# A nanobody against a phage tail protein, mutation by mutation

The starting design is a 112-residue nanobody that lies across two helical stretches of its target, a phage tail protein from Desulfovibrionaceae (possibly a single domain of it).

Target: MSIVITAEGVERAISAMRETLDALGGKDAGVAVARALNRGLEAARTEAARQARRAYTAPEKKLFDNIFVRRAKPAKLEGTLEISGKPGVSRIHFLAIPNRPGTRPREGVSTLVRRGGMRRVPMKPGFDKPFIMKKRQGGYGIFARKRGADFGGPWKNNVEMLFGPSPVQALQRRDTQEKIAARVEEVFAPRLRHEIDVILAGIVRGGK

Starting nanobody: EVQLVESGGGLVQAGGSLRLSCVASGIDLSKSFMAWYRQPPGNERDWVATILTGLAVYADSVKGRFTVSRDNAKNTLYLQMNSLEPEDTATYYCWDILRNIWGQGTLVTVSS

Structure prediction before any mutation:
């Protein structure tokens, strides 16, 4: 499942300003609009992470990294905020205990995904108990090994990294999505005004 | 809670003048990007003019005949229309671009 958040009001305003932007010398105005919109989208990305952090224990930065901005360009003044259900946040970031290798797997691994108490990471059917392992790209993750599936093959082919939820479920409410979209508009308007004022100041000084 | 209310439309003979008003409430007009659009009978809305923070920009068809101004003390946007032609017959709307708020429109009819 995924969520796409657009600032429909901003996109309508940009579309309806086309004649004005053309009259201002189109190219410079398009750059100004794209910059203002992209600034608004980054602010909304931060707000989305902040909203998700209210439900989940993962650090805001890890939630932020799972939220994506599709940037506007001067030639295409459309941008979106996308929150994908896949992949989720690596499960180790939900306050995992243990969070380093070397711990005996007597009790497995526990996490606190939502506030309400630590829970043991469930065993997946066909897999052994979860454990901590170093990731190929550095850092640690919670992994599970497929039981008995490949006795003669490489161990790395038999392990799967475990994920917690993405921000998607925390951001499903309409009022939450409207708050995030409103953040785009809040930042866009004053930024665009500044950019347009710069263009107008250049027109006045440059001989018009 | 935010409203734009146009007024000043009516019937005028070709060559005549009219001044349209757009009274804003719930917004600070001095910090808004405002526009005038018009919709001729049976046609799509056409851009007339936009007033930015320090300058107005006009469509070629009205340049030199129409002037946009605003009175920040009255929170009112004006469209002064001179040398009116029958082709200027339309319903005129003011529009807060960034908030996407339209007024109800005011009809201008220019007769020969």
């Amino acid at each position: 499942m995924s969520i796409v958040i657009t600032a429909e009001g901003v996109e309508r305003a940009i579309s309806a300003m086309r004649e004005t932007l053309d009259a201002l010398g189109g190219k410079d105005a398009g750059v100004a609009v794209a910059r203002a919109l992209n600034r608004g989208l980054e602010a909304a990305r931060t707000e989305a992470a902040r909203q998700a952090r209210r439900a989940y224990t993962a650090p805001e930065k890890k939630l932020f990294d799972n939220i994506f901005v599709r940037r506007a360009k001067p030639a295409k003044l459309e941008g979106t905020l996308e929150i994908s259900g896949k992949p989720g946040v690596s499960r180790i970031h939900f306050l995992a205990i243990p969070n380093r290798p070397g711990t005996r797997p007597r009790e497995g691994v526990s996490t606190l995904v939502r506030r309400g108490g630590m829970r043991r990471v469930p065993m997946k059917p066909g897999f052994d108990k979860p454990f901590i392992m170093k990731k190929r790209q550095g850092g640690y993750g919670i992994f599970a090994r497929k039981r008995g599936a490949d006795f003669g093959g490489p161990w790395k082919n038999n392990v799967e990294m475990l994920f917690g939820p993405s921000p998607v479920q925390a951001l499903q409410r309409r009022d939450t999505q409207e708050k995030i979209a409103a953040r785009v508009e809040e930042v866009f308007a004053p930024r665009l005004r500044h950019e347009i004022d710069v263009i107008l100041a250049g027109i006045v000084r440059g001989g018009k | 809670e935010v409203q734009l209310v146009e007024s000043g439309g009516g019937l005028v003979q070709a060559g005549g003048s009219l001044r349209l008003s757009c009274v804003a409430s719930g917004i600070d007009l001095s910090k808004s990007f405002m526009a005038w659009y018009r919709q001729p009978p049976g046609n799509e809305r056409d851009w007339v003019a936009t007033i930015l923070t320090g300058l107005a920009v006009y469509a070629d068809s009205v340049k030199g005949r129409f002037t946009v101004s605003r009175d920040n003390a009255k929170n009112t946007l004006y469209l002064q229309m001179n040398s009116l032609e029958p082709e200027d017959t339309a319903t005129y709307y003011c529009w807060d671009i960034l908030r996407n708020i339209w007024g109800q429109g005011t009809l201008v009819t220019v007769s020969s």

Numbering is sequential along each chain and follows no antibody scheme. All structures and binding outcomes here are computed; none has been measured.

On one stretch, the nanobody's CDR3 residues Trp95 and Ile97 cover the target's Ala13, Ala16 and Met17. Framework residues Tyr37 and Trp47 sit alongside, and in CDR2, Thr50 hydrogen-bonds to the target's Thr20. On the other stretch, the nanobody's Phe33 and Leu98 meet a largely hydrophobic surface from Phe188 to Ile196. Its Leu52, Leu55 and Val57 span the far end, around the target's Ala23, Leu24, Ile196 and Leu200, while its Thr53 hydrogen-bonds to Asp197.

Each variant is built on and compared with the template, meaning the best design so far.

## S30D and L98F

Ser30 in CDR1 has no consistent contact, while Leu98 rests on the target's Phe188 and Ala189. The variant shows reduced predicted binding, with no reliable placement on the target. The phenyl ring may be too bulky, but the added charge could also contribute.

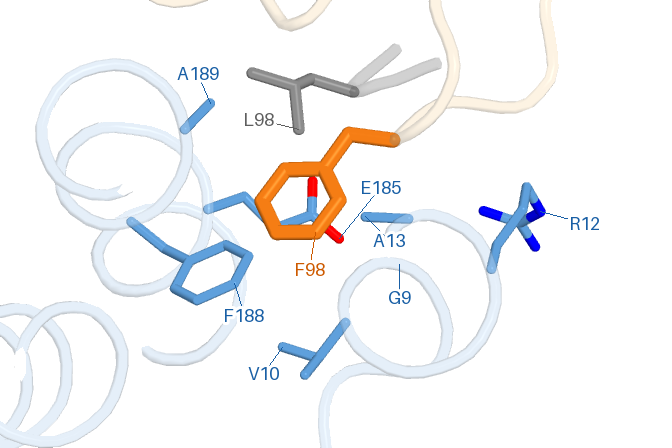
L98F near the target's Phe188 and Ala189, with the old side chain gray, the new one orange and target residues blue. Each close-up shows one of several predicted models, with close polar atoms joined by dashes; the text follows the consensus of the predictions, so the two can differ.

## V57I and N100Y

Val57 touches the target's Ala23 and Leu24, and Asn100 in CDR3 only grazes Arg12. The predicted effect of the pair is stronger binding, and this variant becomes the template.

Tyr100 lies against the target's Arg12 and Ala16, while Ile57 keeps only Leu24. Elsewhere, the nanobody's Thr53 no longer rests on Arg193, nor its Leu98 on Phe188. The ring plausibly buries more surface, though this variant cannot separate the mutations.

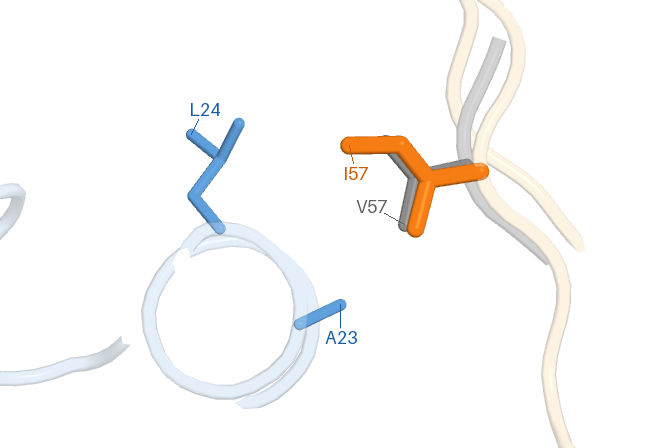
V57I beside the target's Ala23 and Leu24.

## Y100N

Tyr100, lying on the target's Arg12 and Ala16, returns to asparagine while Ile57 stays. Against the template, the variant loses heavily on predicted affinity and has no dependable pose. The earlier gain therefore seems to rest on tyrosine, whose broad face a small amide cannot replace.

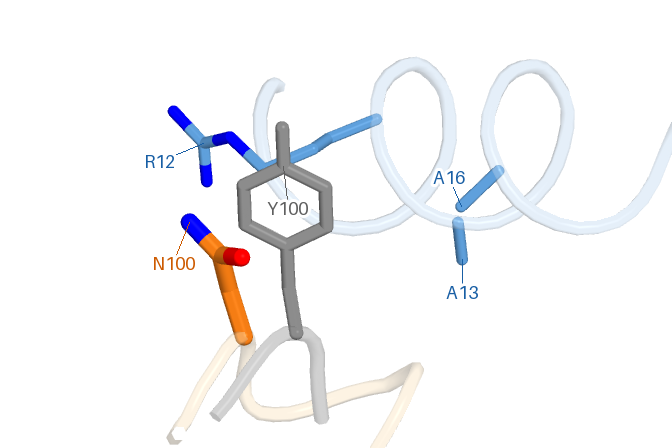
Y100N with the target's Arg12, Ala13 and Ala16.

## S32E and Y100R

Ser32 in CDR1 just brushes the target's Arg193, and Tyr100 covers Arg12 and Ala16. Applied to the template, the pair is predicted to disfavor binding strongly, leaving the pose uncertain. Arginine would bring like charge near the target's Arg12, and any attraction between glutamate and Arg193 does not rescue the variant.

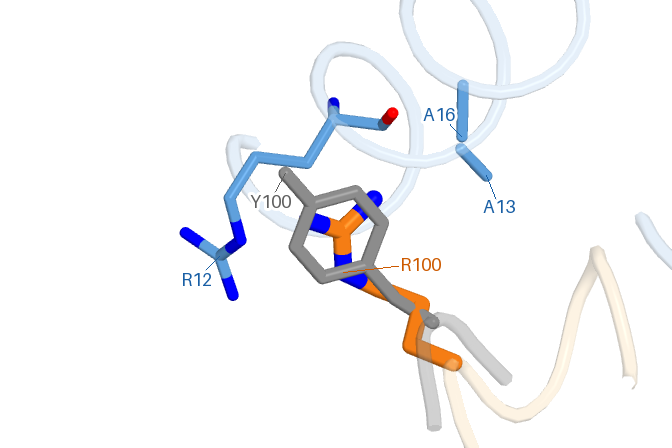
Y100R with the target's Arg12, Ala13 and Ala16.

## S32D and Y100H

The same positions change: Ser32 at the edge of the target's Arg193, and Tyr100 over Arg12 and Ala16. The variant shows reduced binding in the model and cannot be placed reliably. The drop is milder than the last, perhaps because histidine retains a flat ring, but position 32 differs too.

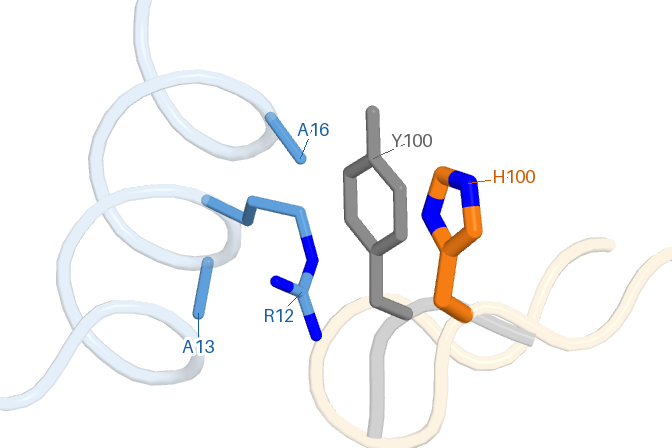
Y100H with the target's Arg12, Ala13 and Ala16.

## Y100E

Glutamate replaces the tyrosine that contacts the target's Arg12 and Ala16. The expected effect is much weaker binding, and no clear pose emerges. A salt bridge to Arg12 is conceivable, but this position appears to need ring surface more than complementary charge.

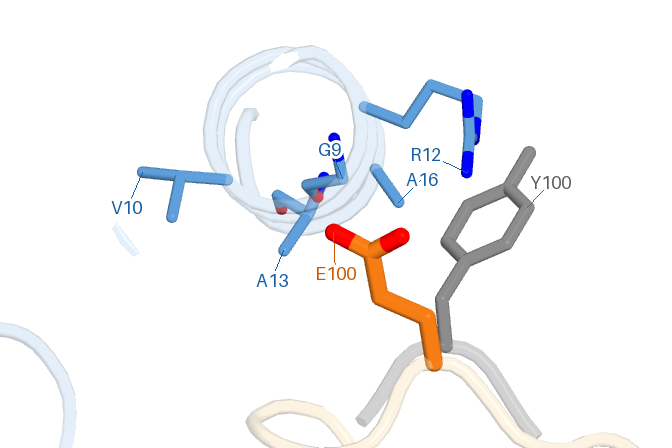
Y100E overlaid on the template's pose, near the target's Arg12, Ala13 and Ala16.

## L98N

In this template, Leu98 touches the target's Ala189. The L98N variant loses by a wide margin on computed affinity, and its placement is unresolved. Asparagine is close to leucine in size, so polarity is the likely problem: burying an amide on a nonpolar surface costs it its hydrogen bonds to water.

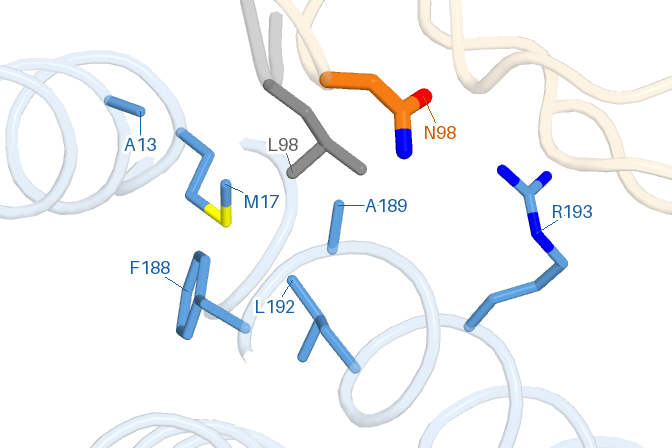
L98N overlaid on the template's pose, near the target's Phe188, Ala189 and Leu192.

## F33I and L55D

Phe33 in CDR1 lies across the target's Leu192, Arg193 and Ile196, and Leu55 in CDR2 meets Leu200. Together the mutations are predicted to disfavor binding, and the model finds no convincing pose. One removes a broad ring and the other puts charge beside a leucine, so either could be responsible.

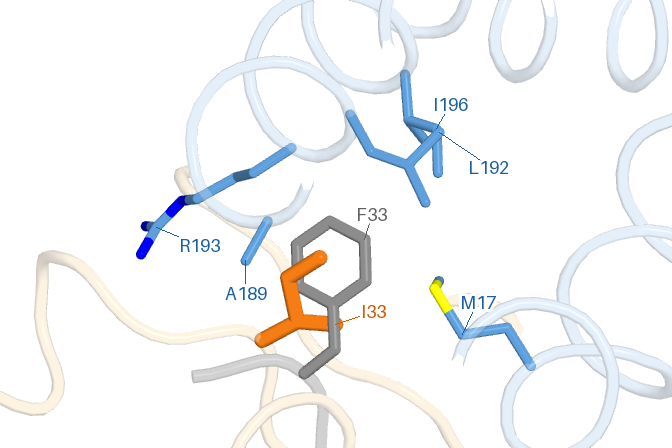
F33I with the target's Leu192, Arg193 and Ile196.

## I57V

Ile57, which touches the target's Leu24, returns to valine while Tyr100 stays. The variant shows greatly improved predicted binding and becomes the template.

Val57 reaches the target's Thr20, Ala23 and Leu24, and the interface shifts around it. The nanobody's Trp47 gains Thr20, Leu55 gains Leu24 and Trp95 gains Arg12. Its Phe33 leaves Leu192, Leu52 leaves Leu24, and Tyr37 loses a hydrogen bond to the Ala16 backbone. Isoleucine's extra carbon probably kept the helix from seating closely. Since this template differs from the start only by N100Y, that mutation earns the credit for the gain so far.

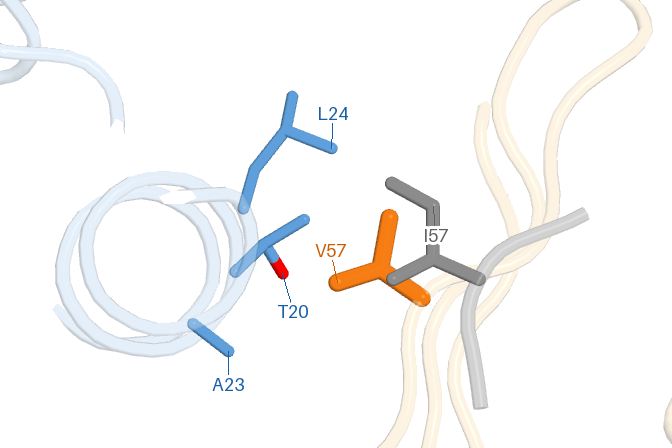
I57V with the target's Thr20, Ala23 and Leu24.

## K31Q

Lys31 in CDR1 hydrogen-bonds through its backbone to the target's Arg193. The predicted effect of K31Q is binding that is neither stronger nor weaker, so the template stays. Gln31 keeps the same bond, as one would expect when the main chain makes it.

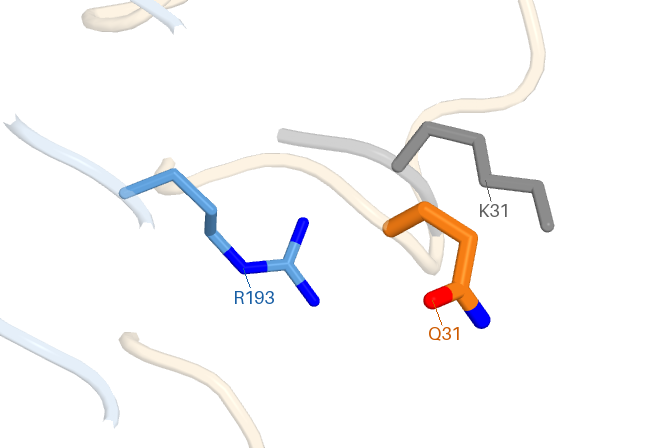
K31Q beside the target's Arg193.

## L52R

Leu52 sits between the helices, against the target's Thr20, Ile196 and Leu200. Against the template, L52R loses badly on predicted affinity.

Arg52 forms a salt bridge with the target's Asp197 and still touches Leu200, but it also approaches the positive Arg193. The nanobody's Lys31 loses its bond to Arg193, Leu55 leaves Leu24, and Tyr100 comes off Phe188. The salt bridge apparently cannot pay for the repulsion and lost hydrophobic packing.

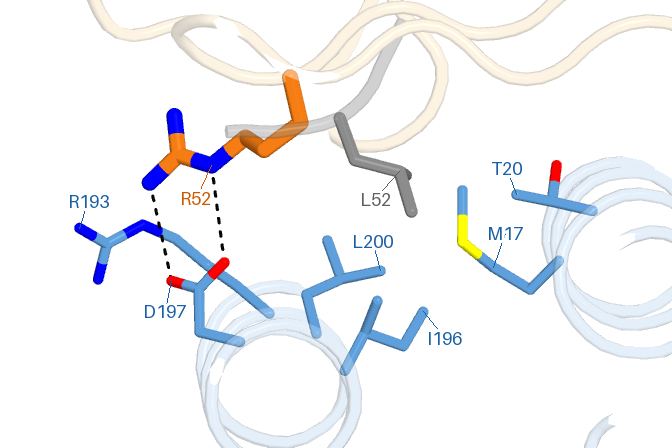
L52R among the target's Thr20, Arg193, Ile196, Asp197 and Leu200.

## K31L and Y100N

Lys31 makes its backbone bond to the target's Arg193. Tyr100 now nestles among the target's Gly9, Val10, Ala13, Glu185 and Phe188, and hydrogen-bonds to the Glu185 backbone. Applied to the template, the pair strongly disfavors modelled binding, with no trustworthy pose. Losing a ring that links both helices could be enough, leaving the effect of Leu31 unknown.

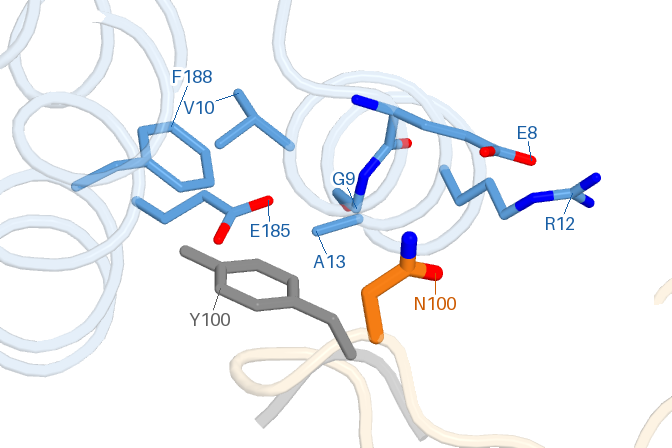
Y100N overlaid on the template's pose, near the target's Val10, Ala13, Glu185 and Phe188.

## L98F

Leu98, now against the target's Ala189, Leu192 and Arg193, becomes phenylalanine with no accompanying mutation. The variant shows sharply reduced predicted binding and no settled position. Taken with L98N, this suggests a site that needs both leucine's nonpolar character and its shape, with little room for a rigid ring.

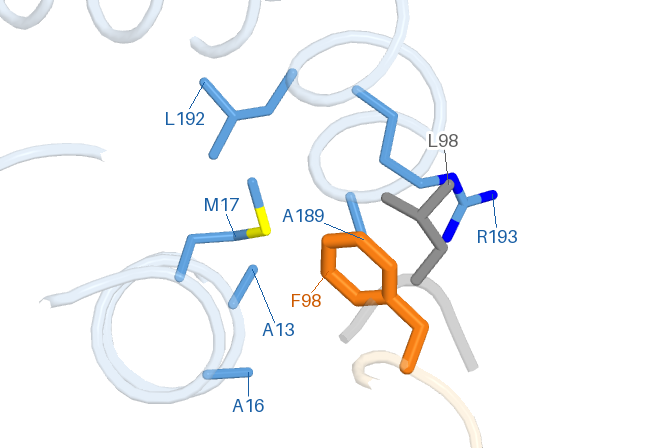
L98F with the target's Ala189, Leu192 and Arg193.

## S32F and Y100N

Ser32 skims the target's Arg193, while Tyr100 bridges the helices around Val10 and Phe188. The expected effect is far weaker binding, again without a reliable pose. Whatever Phe32 does, it fails to make up for the missing tyrosine.

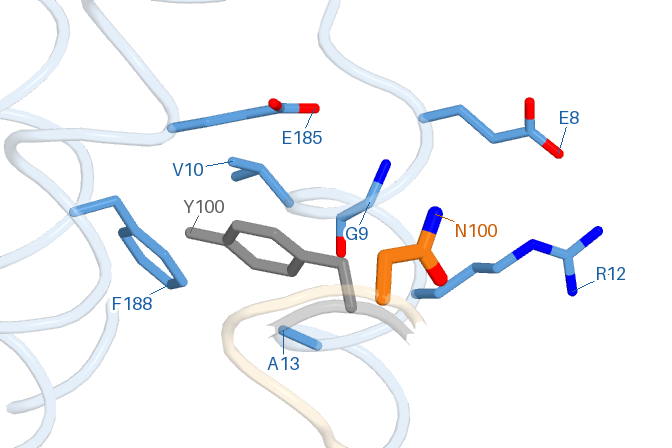
Y100N overlaid on the template's pose, with the target's Gly9, Val10, Glu185 and Phe188.

## I97G and Y100F

Ile97 covers the target's Ala13, Ala16 and Met17, and Tyr100 both fills its niche and bonds to the Glu185 backbone. The variant loses heavily on computed affinity, and its pose is undetermined. Glycine removes a hydrophobic side chain and may loosen CDR3, while phenylalanine lacks the hydroxyl. We cannot tell from this pair how much the hydroxyl alone matters.

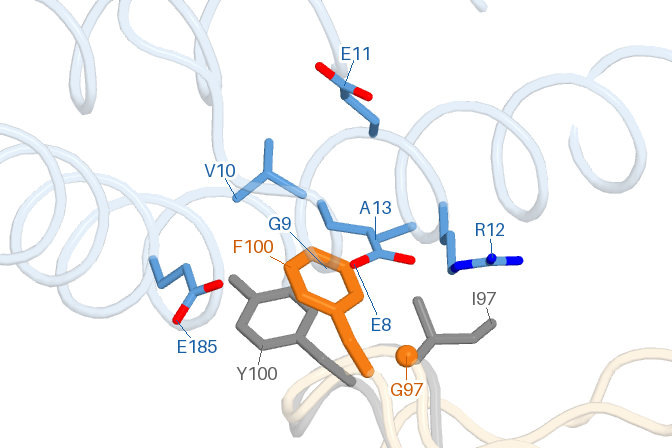
Y100F and I97G overlaid on the template's pose, near the target's Val10, Ala13 and Glu185.

## I97F

Ile97, over the target's Ala13, Ala16 and Met17, becomes phenylalanine. Applied to the template, I97F is predicted to disfavor binding. Phe97 keeps Ala16 and Met17 but loses Ala13, and the nanobody's Leu55 parts from Leu24. The ring probably fits this shallow surface less well than a compact, branched side chain.

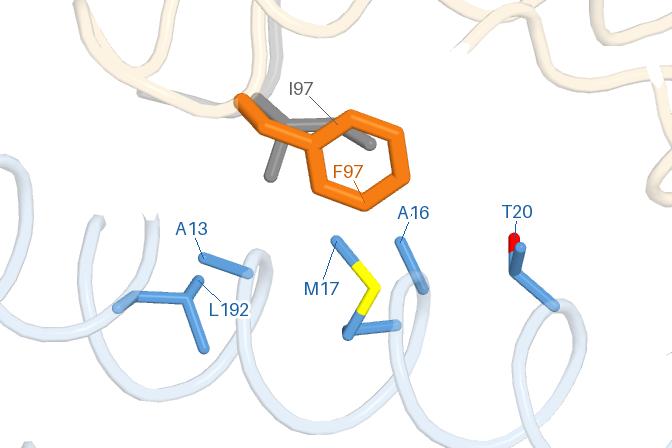
I97F with the target's Ala13, Ala16 and Met17.

## K31Q and W95Y

Lys31 has its backbone bond to the target's Arg193, and Trp95 leans on Arg12. The variant shows improved predicted binding and becomes the template.

Gln31 preserves the bond. Tyr95 keeps the target's Arg12, adds Ala13 and hydrogen-bonds to the Ala13 backbone, although the nanobody's Tyr100 gives up Gly9. Because K31Q alone made no clear difference, W95Y is the likely source of the gain, perhaps through a slimmer ring that brings a hydroxyl to the helix.

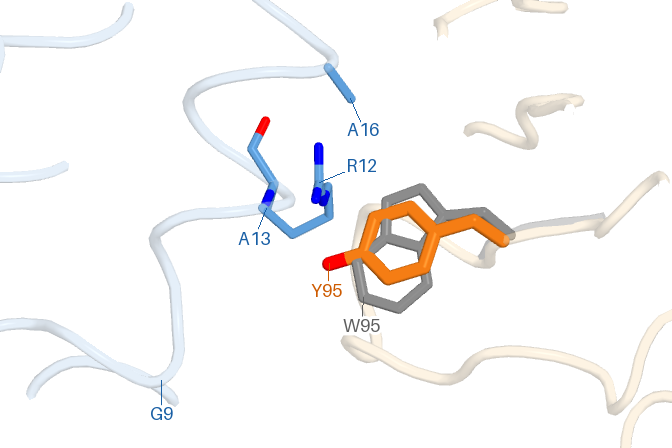
W95Y with the target's Arg12, Ala13 and Ala16.

## L52M

Leu52 contacts the target's Met17, Thr20, Ile196 and Leu200. The expected effect of L52M is essentially unchanged binding, and the template stays. Met52 retains only Thr20 and Leu200, so the contacts alone do not explain the tie, though methionine does keep the position nonpolar.

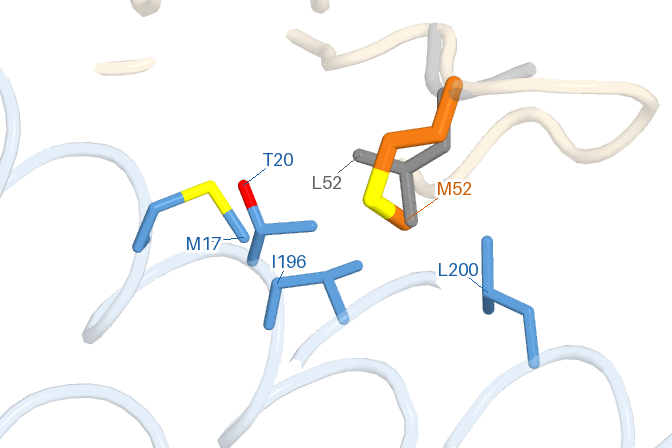
L52M among the target's Met17, Thr20, Ile196 and Leu200.

## The resulting design

The best design overall carries K31Q, W95Y and N100Y. It is predicted to bind far better than the start, and its interface is modelled with confidence.

Final nanobody: EVQLVESGGGLVQAGGSLRLSCVASGIDLSQSFMAWYRQPPGNERDWVATILTGLAVYADSVKGRFTVSRDNAKNTLYLQMNSLEPEDTATYYCYDILRYIWGQGTLVTVSS

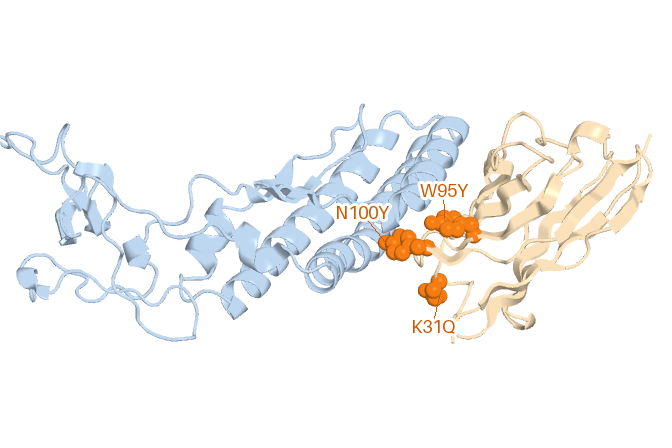
The whole final complex, with the target pale blue, the nanobody pale orange and side chains that differ from the start as orange spheres.

## What this target wants from a binder

The predictions favor close hydrophobic packing across both helices, with hydrogen bonds to the target's backbone. CDR3 carries much of this. Tyrosine at 100 sits among the target's Val10, Ala13, Glu185 and Phe188, bonding to the backbone of Glu185 and Ala189, and every variant that removes it fares worse. Tyrosine also appears preferable to tryptophan at 95. Between them, the model favors isoleucine at 97 and leucine at 98.

In CDR2, the predictions favor valine over isoleucine at 57 and a nonpolar residue, leucine or methionine, at 52. Position 31 works through its backbone and accepts lysine or glutamine. The nanobody's Phe33, Thr50 and Leu55, with framework residues Tyr37, Trp47 and Trp102, complete the modelled interface, though none is tested alone.

The predictions argue against phenylalanine at 97 or 98, a polar amide at 98, and trading packing for charge at 52 or 100, even where a salt bridge looks within reach.